The target is a CYTH domain-containing protein from Eubacteriales, possibly a single domain of it.

Target sequence: MLEVELKASLVNLSTDQIRDSAEKIGFQVKKRLREIDMYFNGNERDFRDTDEALRLRSCQDLSNGGPAQVFITYKGPKQDKVSSTRTEFETSVGELFTMRKLLEALGYQPMYSVDKTRTELCSGQITLCLDCVEGLGNYLELEILAESEVQRDSAVQKLLSLLDLLQVPRDNMTRKSYLELLYFPER

Starting minibinder: GLTASIRRNPDGRGFTLTVRRDPDDDNPLTEEQEARLLRAIFRLAMLIIDADERRRRRRRRRR

Computed backbone of the complex, before any changes:
């Protein structure tokens, strides 16, 4: 399975109206999350130069009030210029502070943070996320699973058609991550 | 009413969906009618894209 995704800025757009439009066409709210990401740079190479990411994420489900879950994630470089596809390795960890100390002892340095509140809506195999990102504002992410690389183009077209239907201009799209938008806007 | 079109892009790659409300419509839709129509347009667009993919896959197999 291949994850195909698009990201668009919602500057000068009403996030509430976009949520209402998505609900009208069959999307249902599934989760409301607070995600606080701490990004580390490498110890032997600069991840900005290599287009890699190492992250500790604290994820709290705001709807259920349970304890935050903590994840460690590695993302490899983008594999092509058309999609945002990357190799990803992710697993949960038991405790944020200890994992941070472990990474620091191995020489990885915490450099950047991303703090967002996310409302996740789903319809079929499409996930729609409305994000409020500290320091950036509001963003839309659309994601769909494709069976393989041969279906990637049709998956992209499905997401673009949804973007059109939601009245989000295609010019608002970006391939930049929130990390890049916050800390490397010139790249 | 609503006007909707799905058109293949000029470069032959992909589709553009346009949805517009006609301001001169003598019989405007209710909010519920509009929601049902938009949902149907969404589903139709998904079907058209899937059908185009199957047609493209069949062409590749014949080569």
């Amino acid at each position: 399975m291949l994850e195909v995704e698009l990201k668009a800025s919602l500057v000068n757009l009403s996030t509430d109206q976009i949520r209402d439009s998505a609900e009208k066409i069959g999307f249902q709210v599934k989760k409301r999350l607070r995600e606080i990401d701490m990004y580390f740079n490498g110890n032997e190479r600069d991840f900005r130069d290599t287009d890699e990411a190492l992250r500790l994420r604290s994820c709290q489900d705001l709807s259920n009030g349970g304890p935050a879950q903590v994840f460690i994630t590695y993302k490899g470089p983008k594999q092509d210029k058309v999609s945002s596809t990357r190799t990803e390795f992710e697993t949960s960890v038991g405790e944020l502070f200890t994992m941070r100390k472990l990474l620091e002892a191995l020489g990885y340095q915490p450099m950047y943070s991303v703090d967002k509140t996310r409302t996740e809506l789903c319809s079929g195999q499409i996930t729609l996320c409305l994000d409020c990102v500290e320091g950036l504002g509001n963003y839309l992410e659309l994601e769909i699973l494709a069976e393989s690389e041969v279906q990637r183009d049709s998956a992209v077209q499905k997401l673009l058609s949804l973007l059109d239907l939601l009245q989000v201009p295609r010019d608002n799209m970006t391939r930049k991550s929130y990390l890049e938008l916050l800390y490397f806007p010139e790249r | 009413g609503l006007t909707a079109s799905i058109r293949r892009n000029p470069d032959g790659r992909g589709f553009t969906l346009t949805v517009r409300r006609d301001p001169d419509d003598d019989n405007p839709l209710t909010e519920e009618q509009e929601a049902r129509l938009l949902r149907a347009i969404f589903r139709l667009a998904m079907l058209i894209i899937d059908a185009d993919e199957r047609r493209r896959r069949r062409r590749r197999r014949r080569r």

All structures and binding outcomes here are computed predictions, not measurements.

## Candidate 1

What does p.Asn9Asp/p.Ile49Ser do to the starting binder?

Result: It is predicted to strengthen binding and becomes the reference. Loop residue Asp9 turns a glancing contact with target Arg170 into a salt bridge. On the helix, Ser49 keeps isoleucine's packing against target Gln157 and Lys158, while a backbone hydrogen bond replaces packing at Ser154. Either change could be responsible.

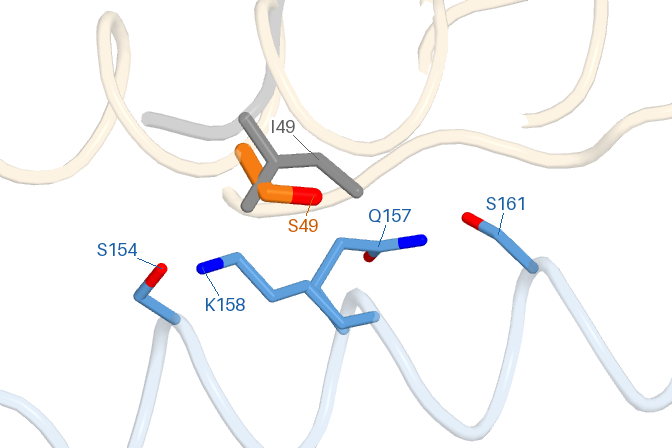
The p.Ile49Ser change near target Ser154, Gln157 and Lys158, with the old side chain gray, the new orange and target residues blue. The close-ups each come from a single predicted structure, whose polar contacts are dashed; the text follows the consensus of the predictions, so the two can differ.

## Candidate 2

How does p.Gly14Tyr/p.Arg21Pro compare?

Result: Binding is far less likely, by the model, with no reliable placement. Gly14 only grazes target Gln157, and Arg21 target Gln167, so contacts explain little. Losing a flexible loop glycine or putting proline in a strand may disturb the fold.

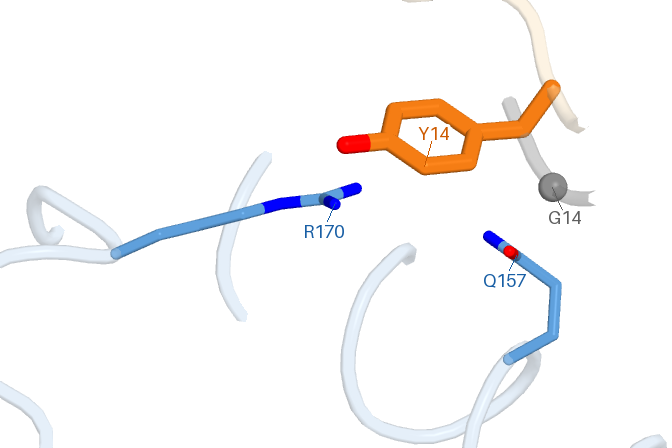
The p.Gly14Tyr change, overlaid on the reference pose, near target Gln157 and Arg170.

## Candidate 3

What follows from p.Asp50Ile/p.Arg56Tyr, both on the helix?

Result: The pair is predicted to destabilize the complex severely, leaving its geometry uncertain. Isoleucine cannot reproduce Asp50's salt bridge with target Lys158, a plausible cost, although Arg56, which brushes target Asp153 and Ser154, changes too.

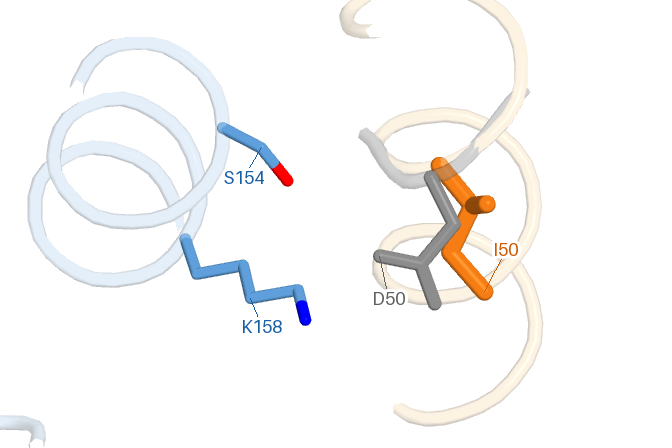
The p.Asp50Ile change, overlaid on the reference pose, near target Ser154 and Lys158.

## Candidate 4

Where does p.Val19Arg/p.Glu31Asp lead?

Result: This better predicted binder becomes the reference. Strand residue Arg19 keeps valine's backbone bond to target Gln167 and adds hydrogen bonds to target Ser21 and the Leu165 backbone. Asp31, unlike the glutamate it replaces, forms a salt bridge with target Lys24, as does binder Glu34 now. Asp9's bridge disappears, so it seems dispensable.

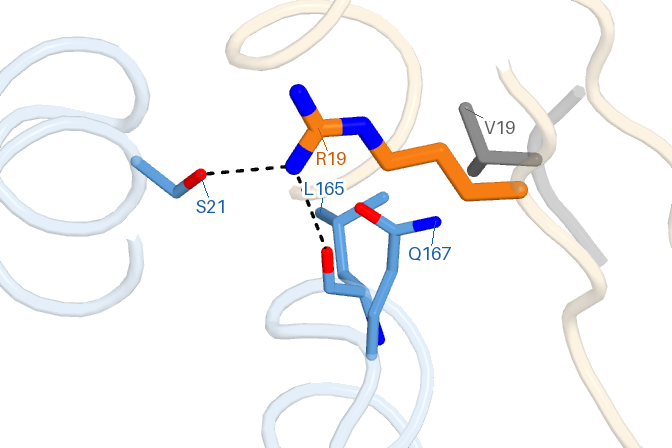
The p.Val19Arg change beside target Ser21, Leu165 and Gln167.

## Candidate 5

What about p.Arg20Tyr/p.Ile41Glu?

Result: Affinity is expected to drop sharply, and no dependable pose emerges. Strand residue Arg20 hardly reaches target Gln167, whereas helix residue Ile41 rests on target Leu165. A charge against that leucine is the likelier problem.

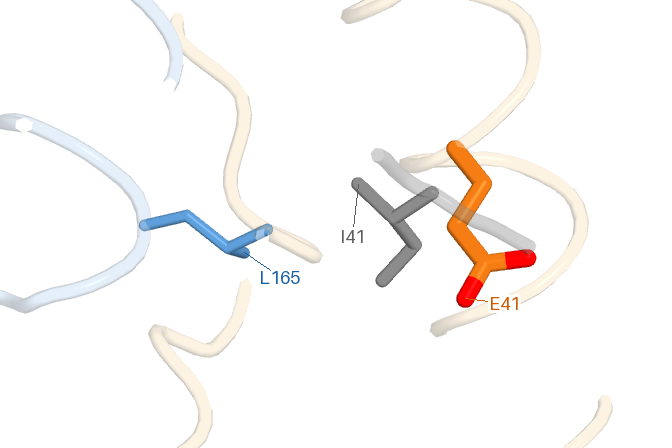
The p.Ile41Glu change, overlaid on the reference pose, beside target Leu165.

## Candidate 6

How does the helix respond to p.Phe42Ile/p.Met46Trp?

Result: This is a much poorer predicted binder, without a convincing docking. Phe42 lies against target Ile25, Leu162 and Leu165, and Met46 along target Lys158. Isoleucine may underfill the hydrophobic patch, or tryptophan may crowd the lysine.

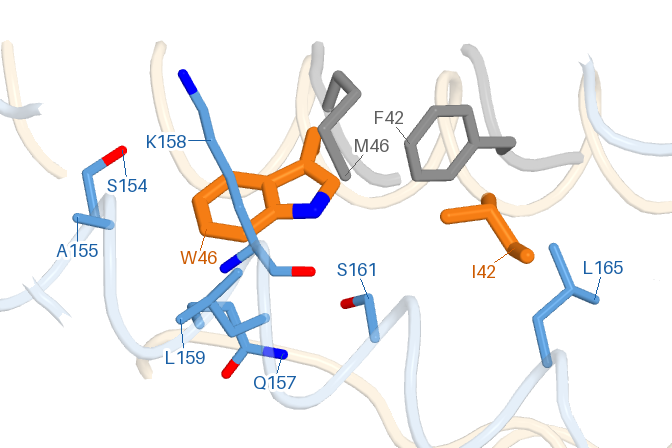
The p.Phe42Ile/p.Met46Trp changes, overlaid on the reference pose, near target Lys158, Ser161 and Leu165.

## Candidate 7

And p.Ala35Trp/p.Met46Asp, on the same helix?

Result: The model predicts greatly weakened binding and cannot settle on an arrangement. Ala35 sits against target Lys24, perhaps leaving no room for tryptophan. Aspartate could in principle attract target Lys158, but lacks the long nonpolar chain that Met46 lays against it.

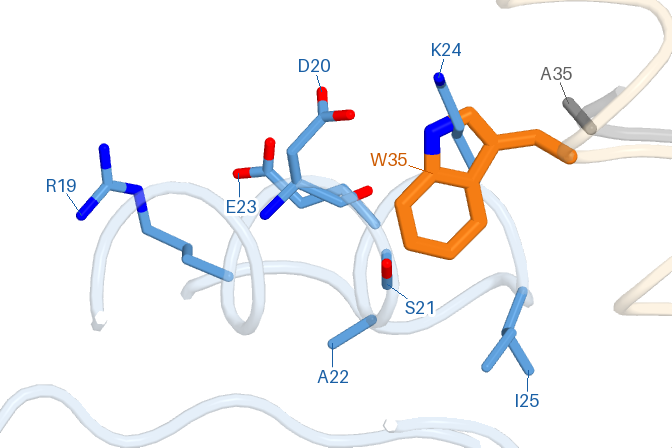
The p.Ala35Trp change, overlaid on the reference pose, near target Ser21, Lys24 and Ile25.

## Candidate 8

What comes of p.Ala4Val/p.Ile41Val/p.Arg63Gln?

Result: The trio is expected to enhance affinity and becomes the reference. Val41 preserves isoleucine's hydrophobic contact with target Leu165, which strand residue Val4 newly skims; position 63 stays clear of the target. Binder Leu17 regains contact with Leu165 as Leu38 loses it, and Asp50 gains a hydrogen bond to target Ser154. Subtle repacking may explain the gain.

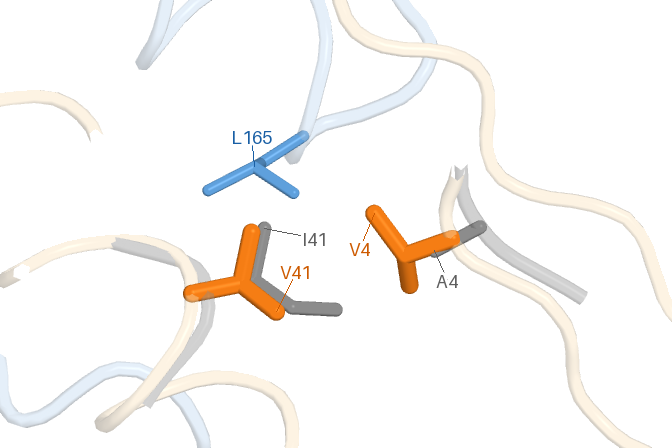
The p.Ala4Val/p.Ile41Val changes around target Leu165.

## Candidate 9

How does p.Glu34Gln/p.Val41Gln/p.Glu53Met fare?

Result: It is far less likely to bind, by the model, and its position is unresolved. These helix changes remove the charge pairing Glu34 with target Lys24, make the residue facing target Leu165 polar, and replace Glu53, which touches target Ser154. Any could matter, though the second echoes candidate 5.

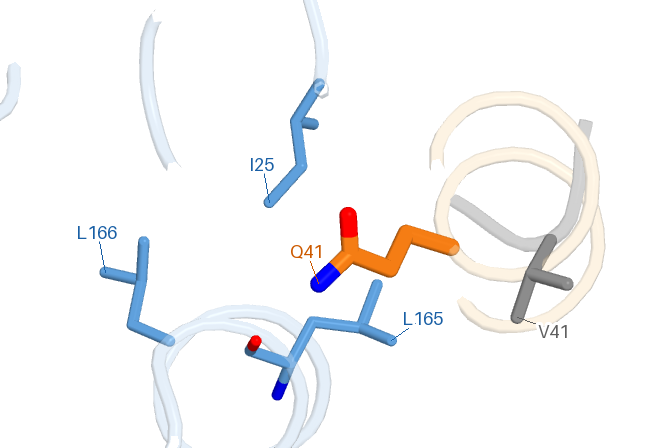
The p.Val41Gln change, overlaid on the reference pose, near target Ile25, Leu165 and Leu166.

## Candidate 10

What happens with p.Leu17Gln/p.Ser49Tyr?

Result: Heavy destabilization of the complex is predicted, with no trustworthy pose. Strand residue Leu17 covers target Ser161, Asp164 and Leu165, packing that polar glutamine may not sustain. Tyrosine may be too large where Ser49 meets target Ser154, Gln157 and Lys158.

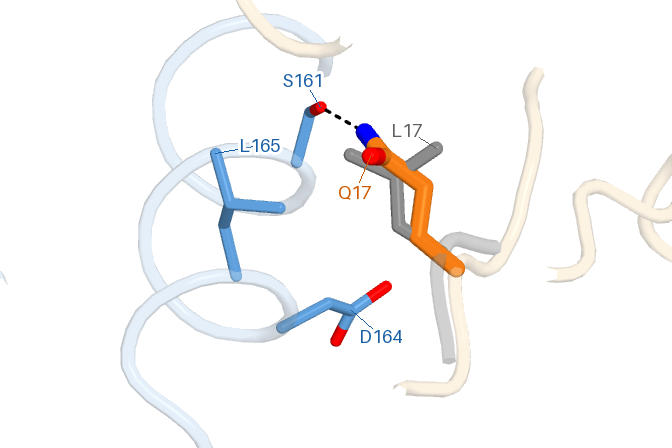
The p.Leu17Gln change beside target Ser161, Asp164 and Leu165.

## Candidate 11

What is the effect of p.Phe15His/p.Arg57Tyr?

Result: It is expected to reduce affinity. Strand residue His15 keeps phenylalanine's backbone bonds to target Gln157 and Arg170 and adds a hydrogen bond to target Ser161. However, Tyr57 loses arginine's contact with target Val150, while binder Phe42 leaves target Phe27 and Asp50 releases target Ser154. These losses may outweigh the new bonds, including one from binder Glu53 to target Gln151.

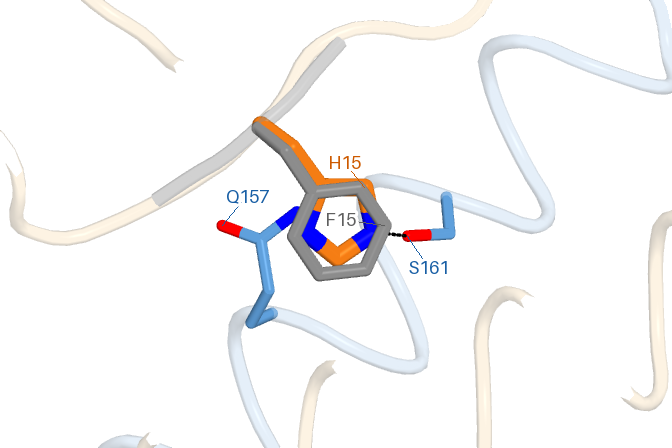
The p.Phe15His change beside target Gln157 and Ser161.

## Candidate 12

Where does p.Ser5Thr/p.Arg20Glu leave the design?

Result: Predicted binding is essentially unchanged, and the reference stays. Neither strand position engages the target, before or after. Tolerance of a charge reversal at 20 adds to the suspicion that Glu41 is candidate 5's problem.

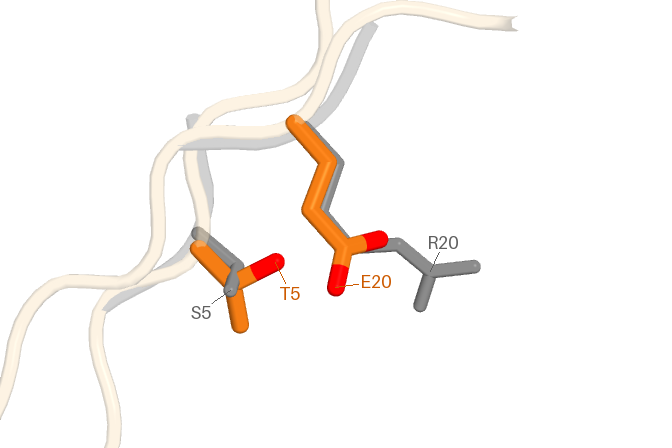
The p.Ser5Thr/p.Arg20Glu changes, with no target residue close enough to draw.

## Candidate 13

What does p.Phe15Trp/p.Glu34Ile/p.Ala45Leu bring?

Result: A far poorer predicted binder emerges, with no credible pose. Isoleucine forfeits Glu34's salt bridge to target Lys24. Added bulk may also hurt where Phe15 meets target Gln157 and helix residue Ala45 approaches target Ser161.

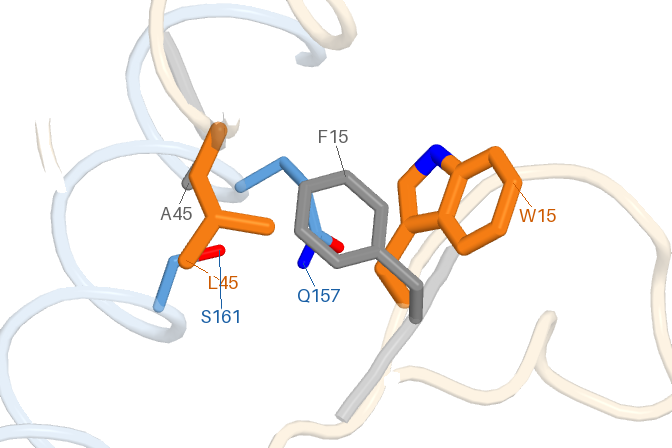
The p.Phe15Trp/p.Ala45Leu changes near target Gln157 and Ser161.

## Candidate 14

How about p.Arg19Lys/p.Ala35Gln/p.Phe42Tyr?

Result: Binding is predicted to weaken drastically, with the placement unclear. Tyrosine adds a hydroxyl where Phe42 nestles among nonpolar target side chains, and glutamine may crowd target Lys24 beside position 35. Lysine might not reproduce Arg19's hydrogen bonds either. These possibilities cannot be separated.

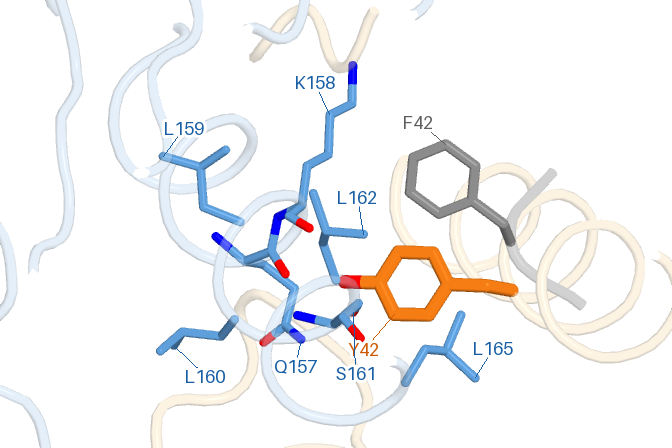
The p.Phe42Tyr change, overlaid on the reference pose, near target Lys158, Leu162 and Leu165.

## Candidate 15

What if p.Arg19Val/p.Asp31Glu restores two starting residues?

Result: Expected affinity holds about level, and the reference stays. Val19 gives up arginine's hydrogen bonds to target Ser21 and Leu165 but packs against Leu165 and Gln167, bonding to the latter through the backbone. Both binder salt bridges to target Lys24 vanish. Candidate 4's additions therefore seem unnecessary in this background, which also casts doubt on a lost Glu34 bridge as the explanation for candidates 9 and 13.

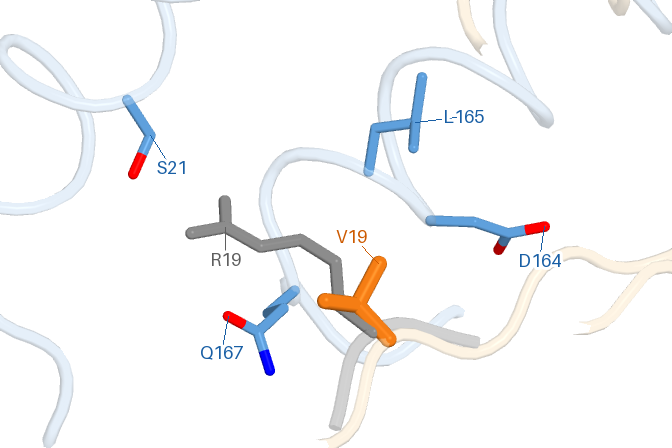
The p.Arg19Val change near target Ser21, Leu165 and Gln167.

## What the target asks for

The best design is candidate 8, which carries the changes of candidates 1 and 4 and is a far better predicted binder than the start.

Final sequence: GLTVSIRRDPDGRGFTLTRRRDPDDDNPLTDEQEARLLRAVFRLAMLISDADERRRRRRRRRQ

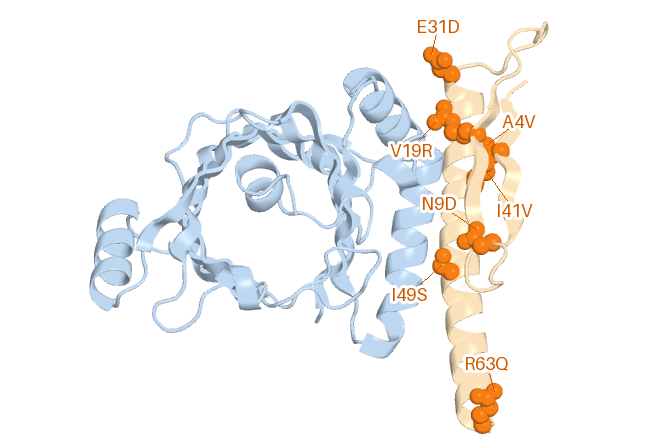
The final complex, with the target pale blue, the binder pale orange and side chains differing from the start as orange spheres.

Because changes come in groups, preferences at single positions are inferences. The predictions favor a hydrophobic center: binder Phe42 against target Ile25, Phe27, Ile126, Leu162 and Leu165, with Leu17 and Val41 also covering Leu165. Alongside, the binder strand uses backbone hydrogen bonds, from Phe15 to target Gln157 and Arg170 and from Leu17 to target Asp164.

On the helix, they favor small residues at 35, 45 and 49, with Met46 and acidic Asp50 against target Lys158. Binder Arg19 and the salt bridges to target Lys24 appear optional. Avoid polar side chains at binder positions 17, 41 and 42, extra bulk at the close contacts, and proline in the strand.